The binder covers a largely hydrophobic surface of HypC, a bacterial hydrogenase assembly protein, formed by the target's C-terminal helix and the first few residues of its chain. The starting design is a helical minibinder of 89 residues.

Target: MCVAIPAKVIELYEGESLVDFGKIKKRINTFFIEDIKVGDYVLVHAGCAMEKISEEYAKETLEIFKMICKEF

Starting design: SPEEAEEAEALAELERALARLEEAPEDDVEAIEAAAEAMARFLSFVVRLRDRKRRLRLVKVFIRRIRSNPKAQKALKDQMDYIIGGSPQ

In silico complex, binder last:
Amino acid sequence: MCVAIPAKVIELYEGESLVDFGKIKKRINTFFIEDIKVGDYVLVHAGCAMEKISEEYAKETLEIFKMICKEF
Amino acid sequence: SPEEAEEAEALAELERALARLEEAPEDDVEAIEAAAEAMARFLSFVVRLRDRKRRLRLVKVFIRRIRSNPKAQKALKDQMDYIIGGSPQ
Repeated sequence: MCVAIPAKVIELYEGESLVDFGKIKKRINTFFIEDIKVGDYVLVHAGCAMEKISEEYAKETLEIFKMICKEF
Repeated sequence: SPEEAEEAEALAELERALARLEEAPEDDVEAIEAAAEAMARFLSFVVRLRDRKRRLRLVKVFIRRIRSNPKAQKALKDQMDYIIGGSPQ
């Protein structure tokens, strides 16, 4: 059961990457992301990076999750 | 439009799962898991939208639907605490 969550790429491996969700870091599948590099932001769903996103979009998306948390 | 149909379907799926959860016994794990899954799918859909105004509107719709369902609130809070490290209390 997963929500698509922004994460920052910290370290690159072959087909995988270490990403930072803010609280935790996880090694996820980034096989389908072209030209991925350290510092990129990705949307992660079910342990797999779905697409690259801008830093601004990542920040906006995290604000949405924080807003939801505050309401409950 | 295809986007409007997708939005309607996502909302309908969410509403069905929430209704099931509301009617279920407190210990119905399957109803709880189905609702958590529907909420996650709806939020994943909303997060992928590029139109900021539409995205915020759907977040507000989501919040309203969950606010009236305490079981859904608990399930959602448990998921969000894991993801972004929000402190309960």

Initially, binder helices 2 to 4 gather nonpolar side chains around the target's Ile64, Phe65, Ile68 and Phe72, while binder arginines pair with nearby glutamates. All structures and binding effects here are model predictions, and experiments might disagree. Each trial mutates the reference, meaning the best binder so far.

## Trial 1: E37A, L49V

Bottom line on E37A with L49V: predicted binding is essentially unaffected. In binder helix 2, Ala37 grazes the target's Met1 just as Glu37 does. Shortening loop residue 49 removes a faint touch on target Tyr57. Neither original side chain seems to contribute much, and the starting design remains the reference.

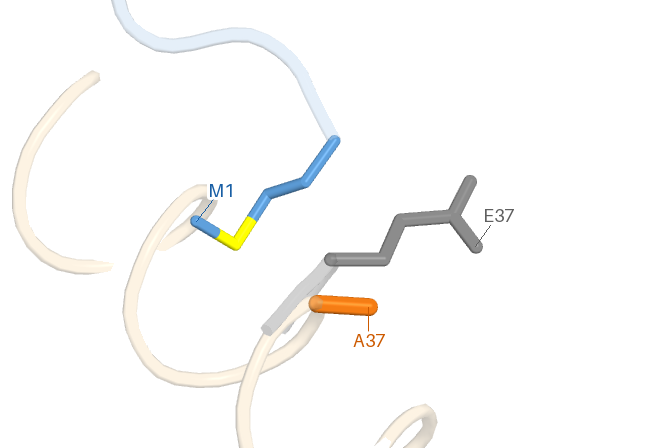
E37A near target Met1, with the old side chain in gray, the new one in orange and target residues in blue. Only one of the repeated predictions is pictured each time, with dashes for its possible hydrogen bonds; the text counts only contacts that most of the models share.

## Trial 2: E37F, V47I, D81N

The E37F, V47I, D81N variant is predicted to bind about as well as the reference, which stays. Ile47 in helix 2 keeps valine's backbone hydrogen bond to target Tyr57 and its packing on Thr61, but loses Phe65. Elsewhere, binder Leu56 picks up target Met67. Neither Phe37 nor Asn81 finds a steady partner.

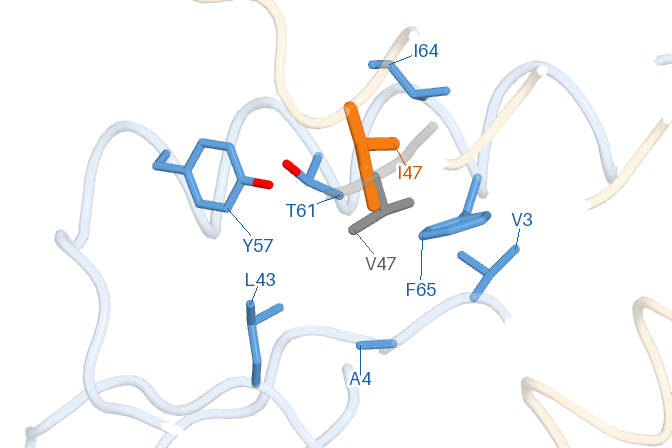
V47I amid target Tyr57, Thr61, Ile64 and Phe65.

## Trial 3: E37Q, L49A

If I had to sum up the prediction for E37Q with L49A in a word, it'd be neutral. Both positions lose their marginal contacts, and binder Leu43 and Ile83 slip off target Ile68 and Val3, respectively. Positions 37 and 49 look tolerant, and neither mutation is kept.

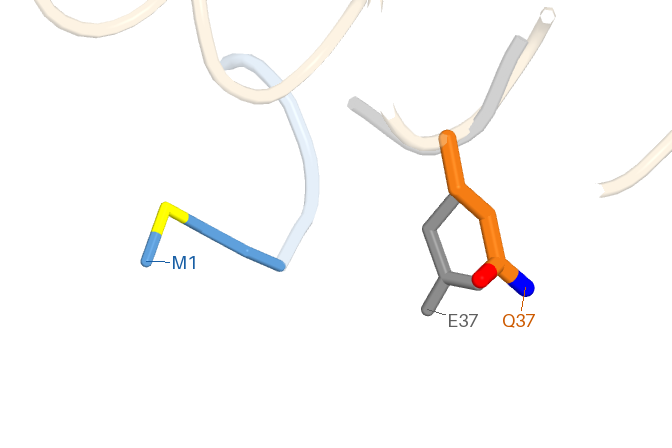
E37Q beside target Met1.

## Trial 4: I66L, L76F, I83V

Versus the reference, the I66L, L76F, I83V variant is predicted to be the stronger binder, so all three carry forward. The pose shifts. In helix 4, Ile83 packed on target Val3 and Ile5; the smaller Val83 packs on Ala4, Ile5 and His45 and makes backbone-to-backbone hydrogen bonds with Ala46 and Gly47. Binder Leu66 retains target Phe72, while Phe76 keeps Ile68 but loses Phe72.

Binder Leu56, Met80 and Tyr82 also gain target Met67, Ile5 and Ala46, respectively, although Val47 gives up its hydrogen bond and its contact with Phe65. A shorter side chain may let the backbones approach, but no mutation is isolated here.

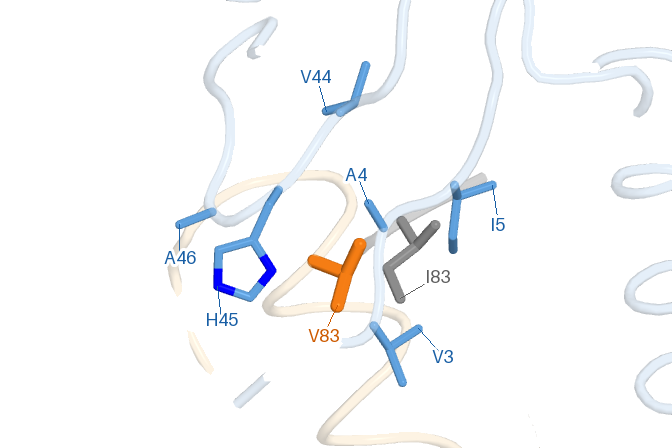
I83V with target Ala4, Ile5, His45 and Ala46, the old binder overlaid on the new pose.

## Trial 5: Q73D, Y82L

Bottom line on Q73D with Y82L: poorer predicted binding, and both are dropped. In the reference, these helix 4 residues rest on target Phe72 and Ala46, respectively. The variant has no reliable pose, so its contacts are unknown. A charge beside an aromatic ring or the loss of tyrosine's broad face could each be costly.

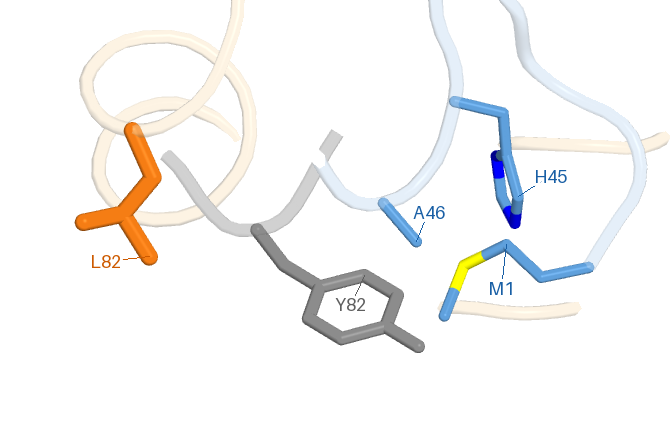
Y82L near target His45 and Ala46, the variant overlaid on the earlier design's pose.

## Trial 6: V47L, M80I

Against this target, the V47L, M80I variant is a better binder than the reference in the model, and replaces it. Leu47 trades target Tyr57 for Phe65 while keeping Thr61 and Ile64. Ile80 preserves methionine's contacts with Ile5 and Phe65. Binder Ile63 gains target Met67 and Phe76 gains Phe72, though some packing on Val3 and Ile5 goes. Leucine's longer reach plausibly suits this greasy helix face, but the credit belongs to the pair.

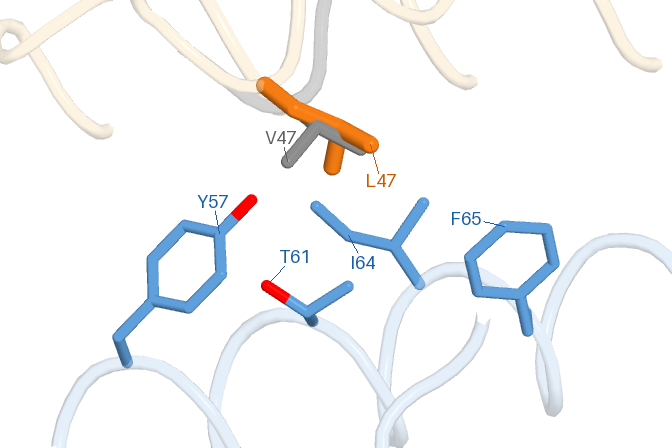
V47L against target Tyr57, Thr61, Ile64 and Phe65.

## Trial 7: R55H, L56I, G85N

In a word, the prediction for R55H, L56I and G85N is worse, so the reference stands. In helix 3, Arg55 forms a salt bridge with target Glu60 and packs on Ile64; the shorter, mostly uncharged histidine only brushes Glu60. Ile56 loses leucine's contact with target Met67. Asn85 adds a hydrogen bond to target Lys26 where glycine hardly touched, but the gains apparently fail to cover the losses.

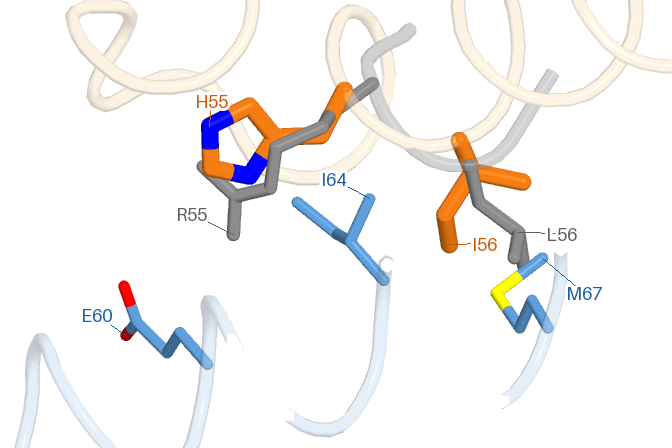
R55H and L56I facing target Glu60, Ile64 and Met67.

## Trial 8: R55Y, F62M

Compared with the reference, the R55Y, F62M variant is expected to be a far weaker binder, and is discarded. No dependable pose emerges. Tyrosine cannot reproduce Arg55's salt bridge to target Glu60, and flexible methionine replaces the helix 3 ring that covered target Ile68. Both Arg55 replacements accompany setbacks, suggesting that its charge matters, though neither comes alone.

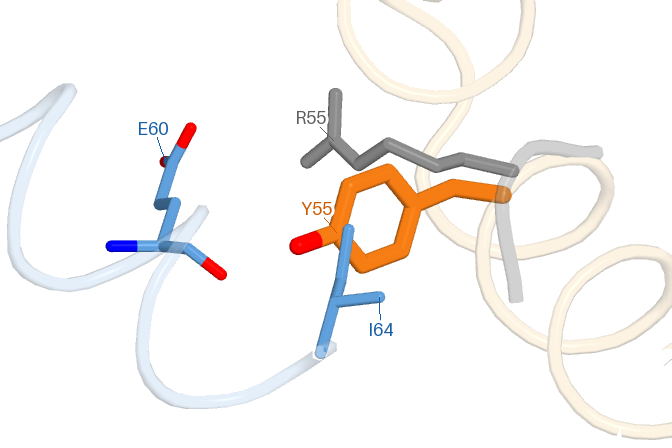
R55Y near target Glu60 and Ile64.

## Trial 9: E4D, A40G

Bottom line on E4D with A40G: improved predicted binding, and both join the reference. Position 4 in helix 1 has no stable target contact either way, and Gly40 in helix 2 skims target Met1, Cys2 and Val3 as alanine did. Binder Gln79 gains target Met1, while Val83 loses Ala4. These small changes don't clearly explain the improvement.

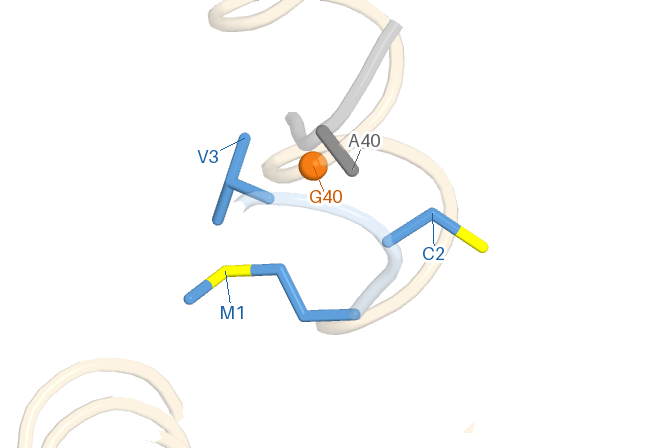
A40G alongside target Met1, Cys2 and Val3.

## Trial 10: S44A, G86E

The S44A, G86E variant is modelled as a worse binder than the reference, and is not kept. Ala44 in helix 2 loses serine's light touch on target Cys2 and Val3. In the binder's tail, Gly86 grazes target Ala46 and Gly47, whereas Glu86 grazes Ile24 and Lys26. It forms no salt bridge with that lysine, so the added charge may go unrewarded.

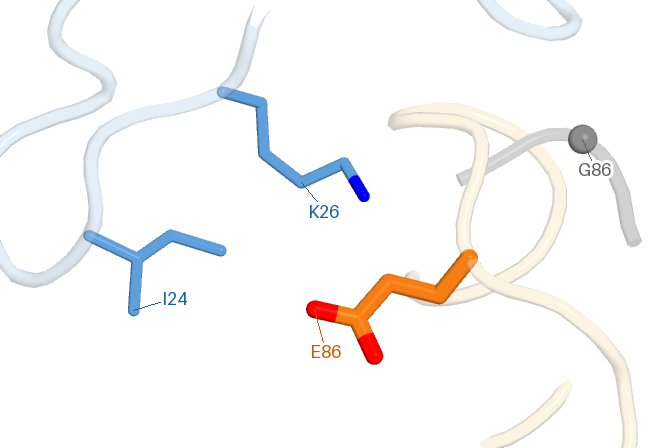
G86E near target Ile24 and Lys26, the old binder overlaid on the new pose.

## Trial 11: F76Y

If I had to sum up F76Y's predicted effect in a word, it'd be better, and this becomes the reference. Phe76 packs on target Met1, Phe65, Ile68 and Phe72; tyrosine keeps only the last two, and binder Leu43 also loses Ile68. The mutation stands alone, so the gain is its own, but the contacts don't explain it. No new hydrogen bond to the target appears.

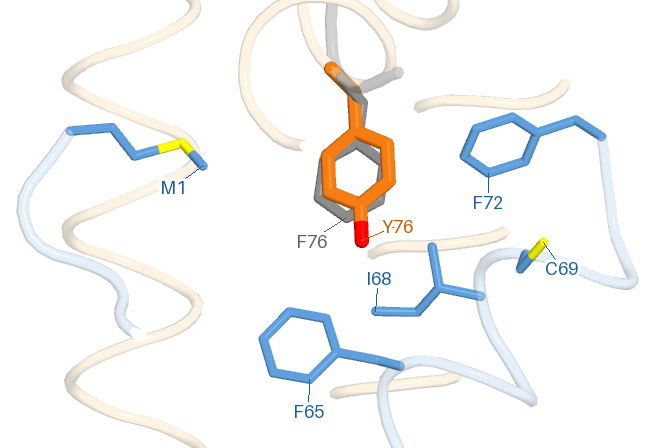
F76Y among target Met1, Phe65, Ile68 and Phe72.

## Trial 12: E9R

Versus the reference, E9R probably gives an equally good binder, according to the model. Neither side chain engages the target from helix 1, which fits a charge reversal having little effect. Glu9 stays.

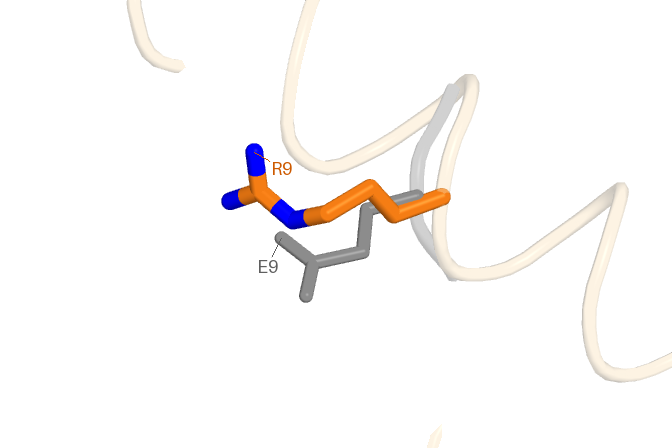
E9R, with no target residue close enough to draw.

## Trial 13: G86L

Bottom line on G86L: predicted binding is about the same, so glycine stays. Leu86 packs on target Ile24 and Lys26, and the binder's Gly85 backbone hydrogen-bonds to that lysine. Binder Tyr76 and Ile80 also reach target Met1. There is evidently room for a side chain here, but extra contacts need not bring a gain.

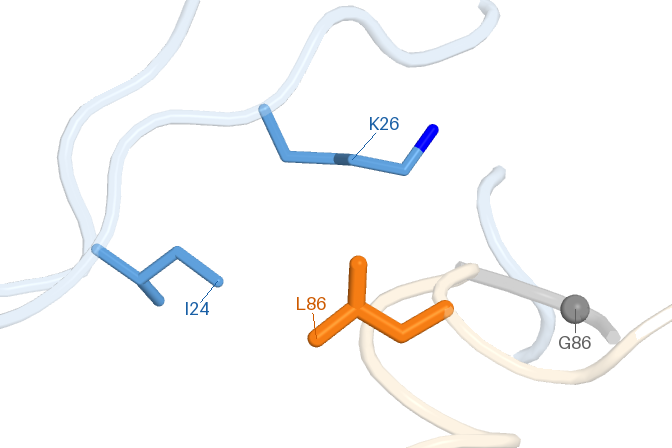
G86L against target Ile24 and Lys26, the old binder overlaid on the new pose.

## Trial 14: S44A, Y76F

The S44A, Y76F variant is predicted to bind worse than the reference, and is set aside. Ala44 again has no steady contact. Phe76 holds target Ile68 but releases Phe72, while binder Leu43 regains Ile68. This agrees with trial 11's preference for tyrosine, although S44A may contribute.

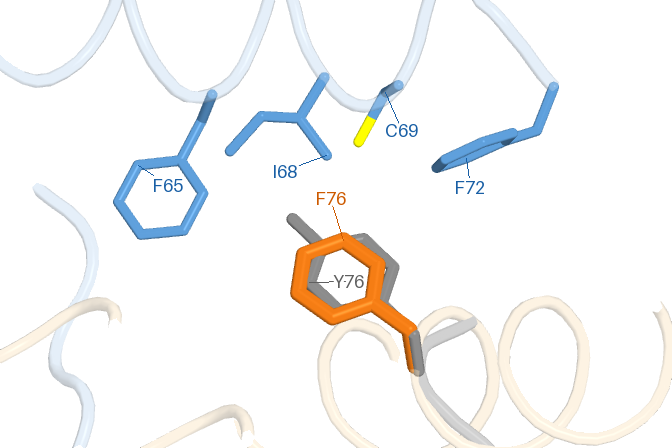
Y76F with target Phe65, Ile68, Cys69 and Phe72.

## Trial 15: L21V, G86E

The short version for L21V with G86E is much worse predicted binding, and neither is kept. Position 21 in helix 1 contacts the target in neither form, and Glu86 merely brushes target Lys23. Despite gains elsewhere, binder Tyr76, Tyr82 and Val83 lose target Phe72, Ala46 and His45, respectively. Valine, a poorer helix former, might disturb the fold, but Glu86 is also suspect after trial 10.

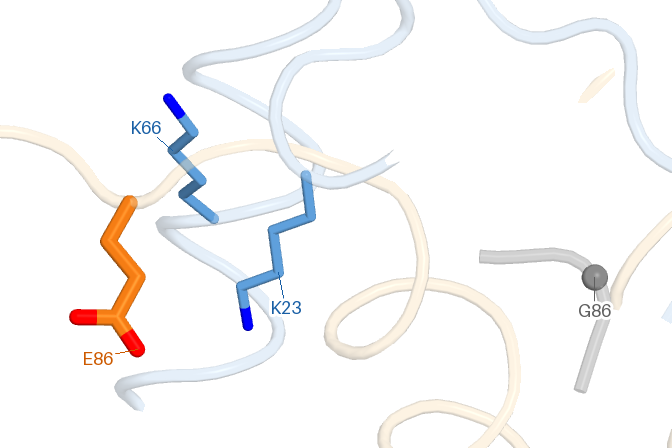
G86E with target Lys23 and Lys66, the old binder overlaid on the new pose.

## Trial 16: S44A, S87P

Next to the reference, the S44A, S87P variant is expected to bind about equally well, so nothing carries forward. Ala44 loses serine's faint contacts, and Pro87 in the tail just grazes target Ala46, where serine had no partner. S44A therefore looks tolerable, hinting that its companions caused the earlier declines.

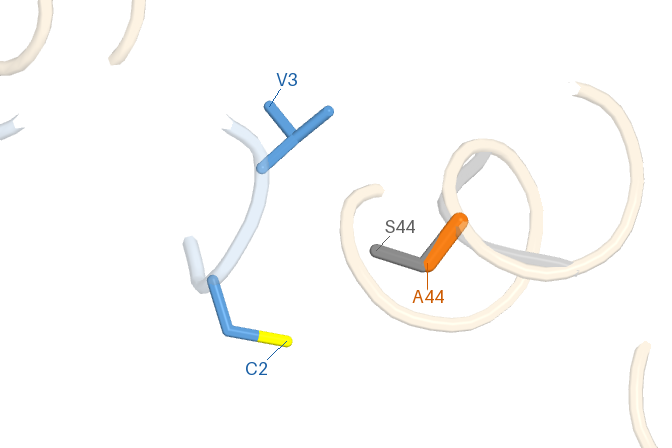
S44A near target Cys2 and Val3.

## Trial 17: E15R

Bottom line on E15R: no appreciable change in predicted binding. As at position 9, neither charge on helix 1 makes lasting contact with the target. The reference keeps Glu15.

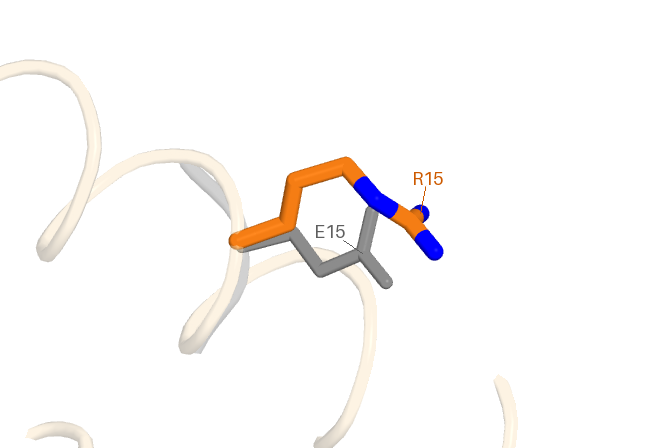
E15R, with no target residue near enough to show.

## Trial 18: S44A, Q79L

Against this target, the S44A, Q79L variant is predicted to outperform the reference, and both mutations are kept. Ala44 now packs on target Cys2 and Val3. In helix 4, Gln79 lay against target Met1, whereas Leu79 packs on Val3. Binder Val83 regains target Ala4, and Lys77 leaves Phe72.

Replacing two polar side chains plausibly suits the target's hydrophobic N-terminus. Ala44 packs in none of its other pairings, so Leu79 may help seat it, though Q79L is never tested alone.

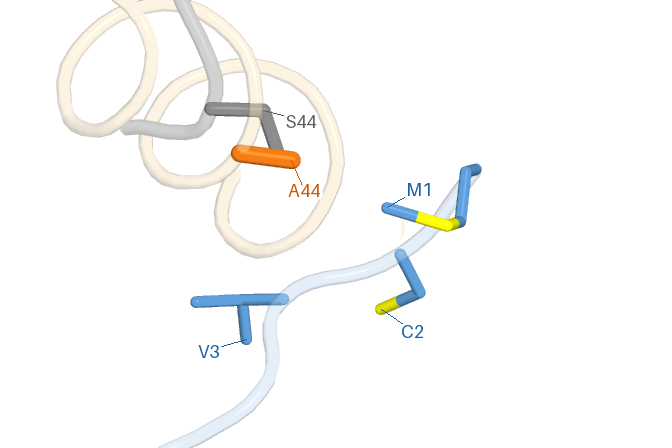
S44A beside target Met1, Cys2 and Val3.

## What this target wants

The best design comes from trial 18 and carries E4D, A40G, S44A, V47L, I66L, L76Y, Q79L, M80I and I83V. It has a confidently modelled interface and is predicted to bind far better than the start.

Final design: SPEDAEEAEALAELERALARLEEAPEDDVEAIEAAAEAMGRFLAFVLRLRDRKRRLRLVKVFIRRLRSNPKAQKAYKDLIDYVIGGSPQ

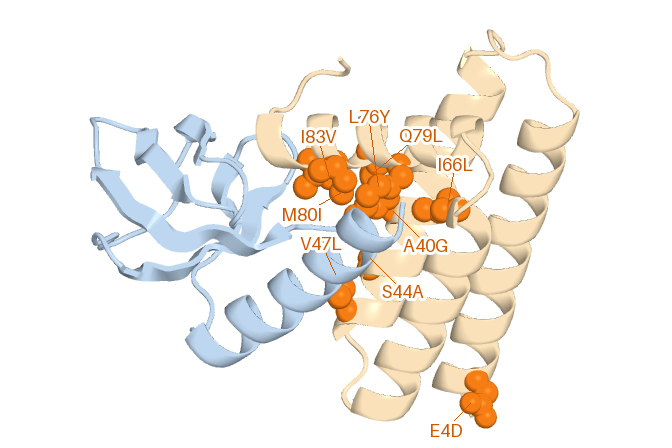
The final complex, with the target in pale blue, the binder in pale orange and side chains that differ from the start as orange spheres.

The predictions favor hydrophobic cover along the target's C-terminal helix, from Thr61 to Phe72, supplied by binder Leu47, Leu56, Val59, Phe62, Ile63, Leu66 and Ile80. Position 76 prefers tyrosine to phenylalanine. At the edges, binder Arg55 and Arg67 offer long, positive side chains to target Glu60 and Glu71.

Around the target's N-terminus, the favored residues are nonpolar: binder Leu43, Ala44 and Leu79 on Val3, and Ile80, Val83 and Ile84 on Ile5. Compact Val83 also pairs its backbone with target Ala46 and Gly47, next to the binder's Tyr82.

The predictions argue against replacing Arg55, putting glutamate at 86 or combining Q73D with Y82L, and F62M and L21V are also suspect, though all that evidence comes from combined mutations. The substitutions tried at binder positions 9, 15, 37 and 49 offer little predicted benefit.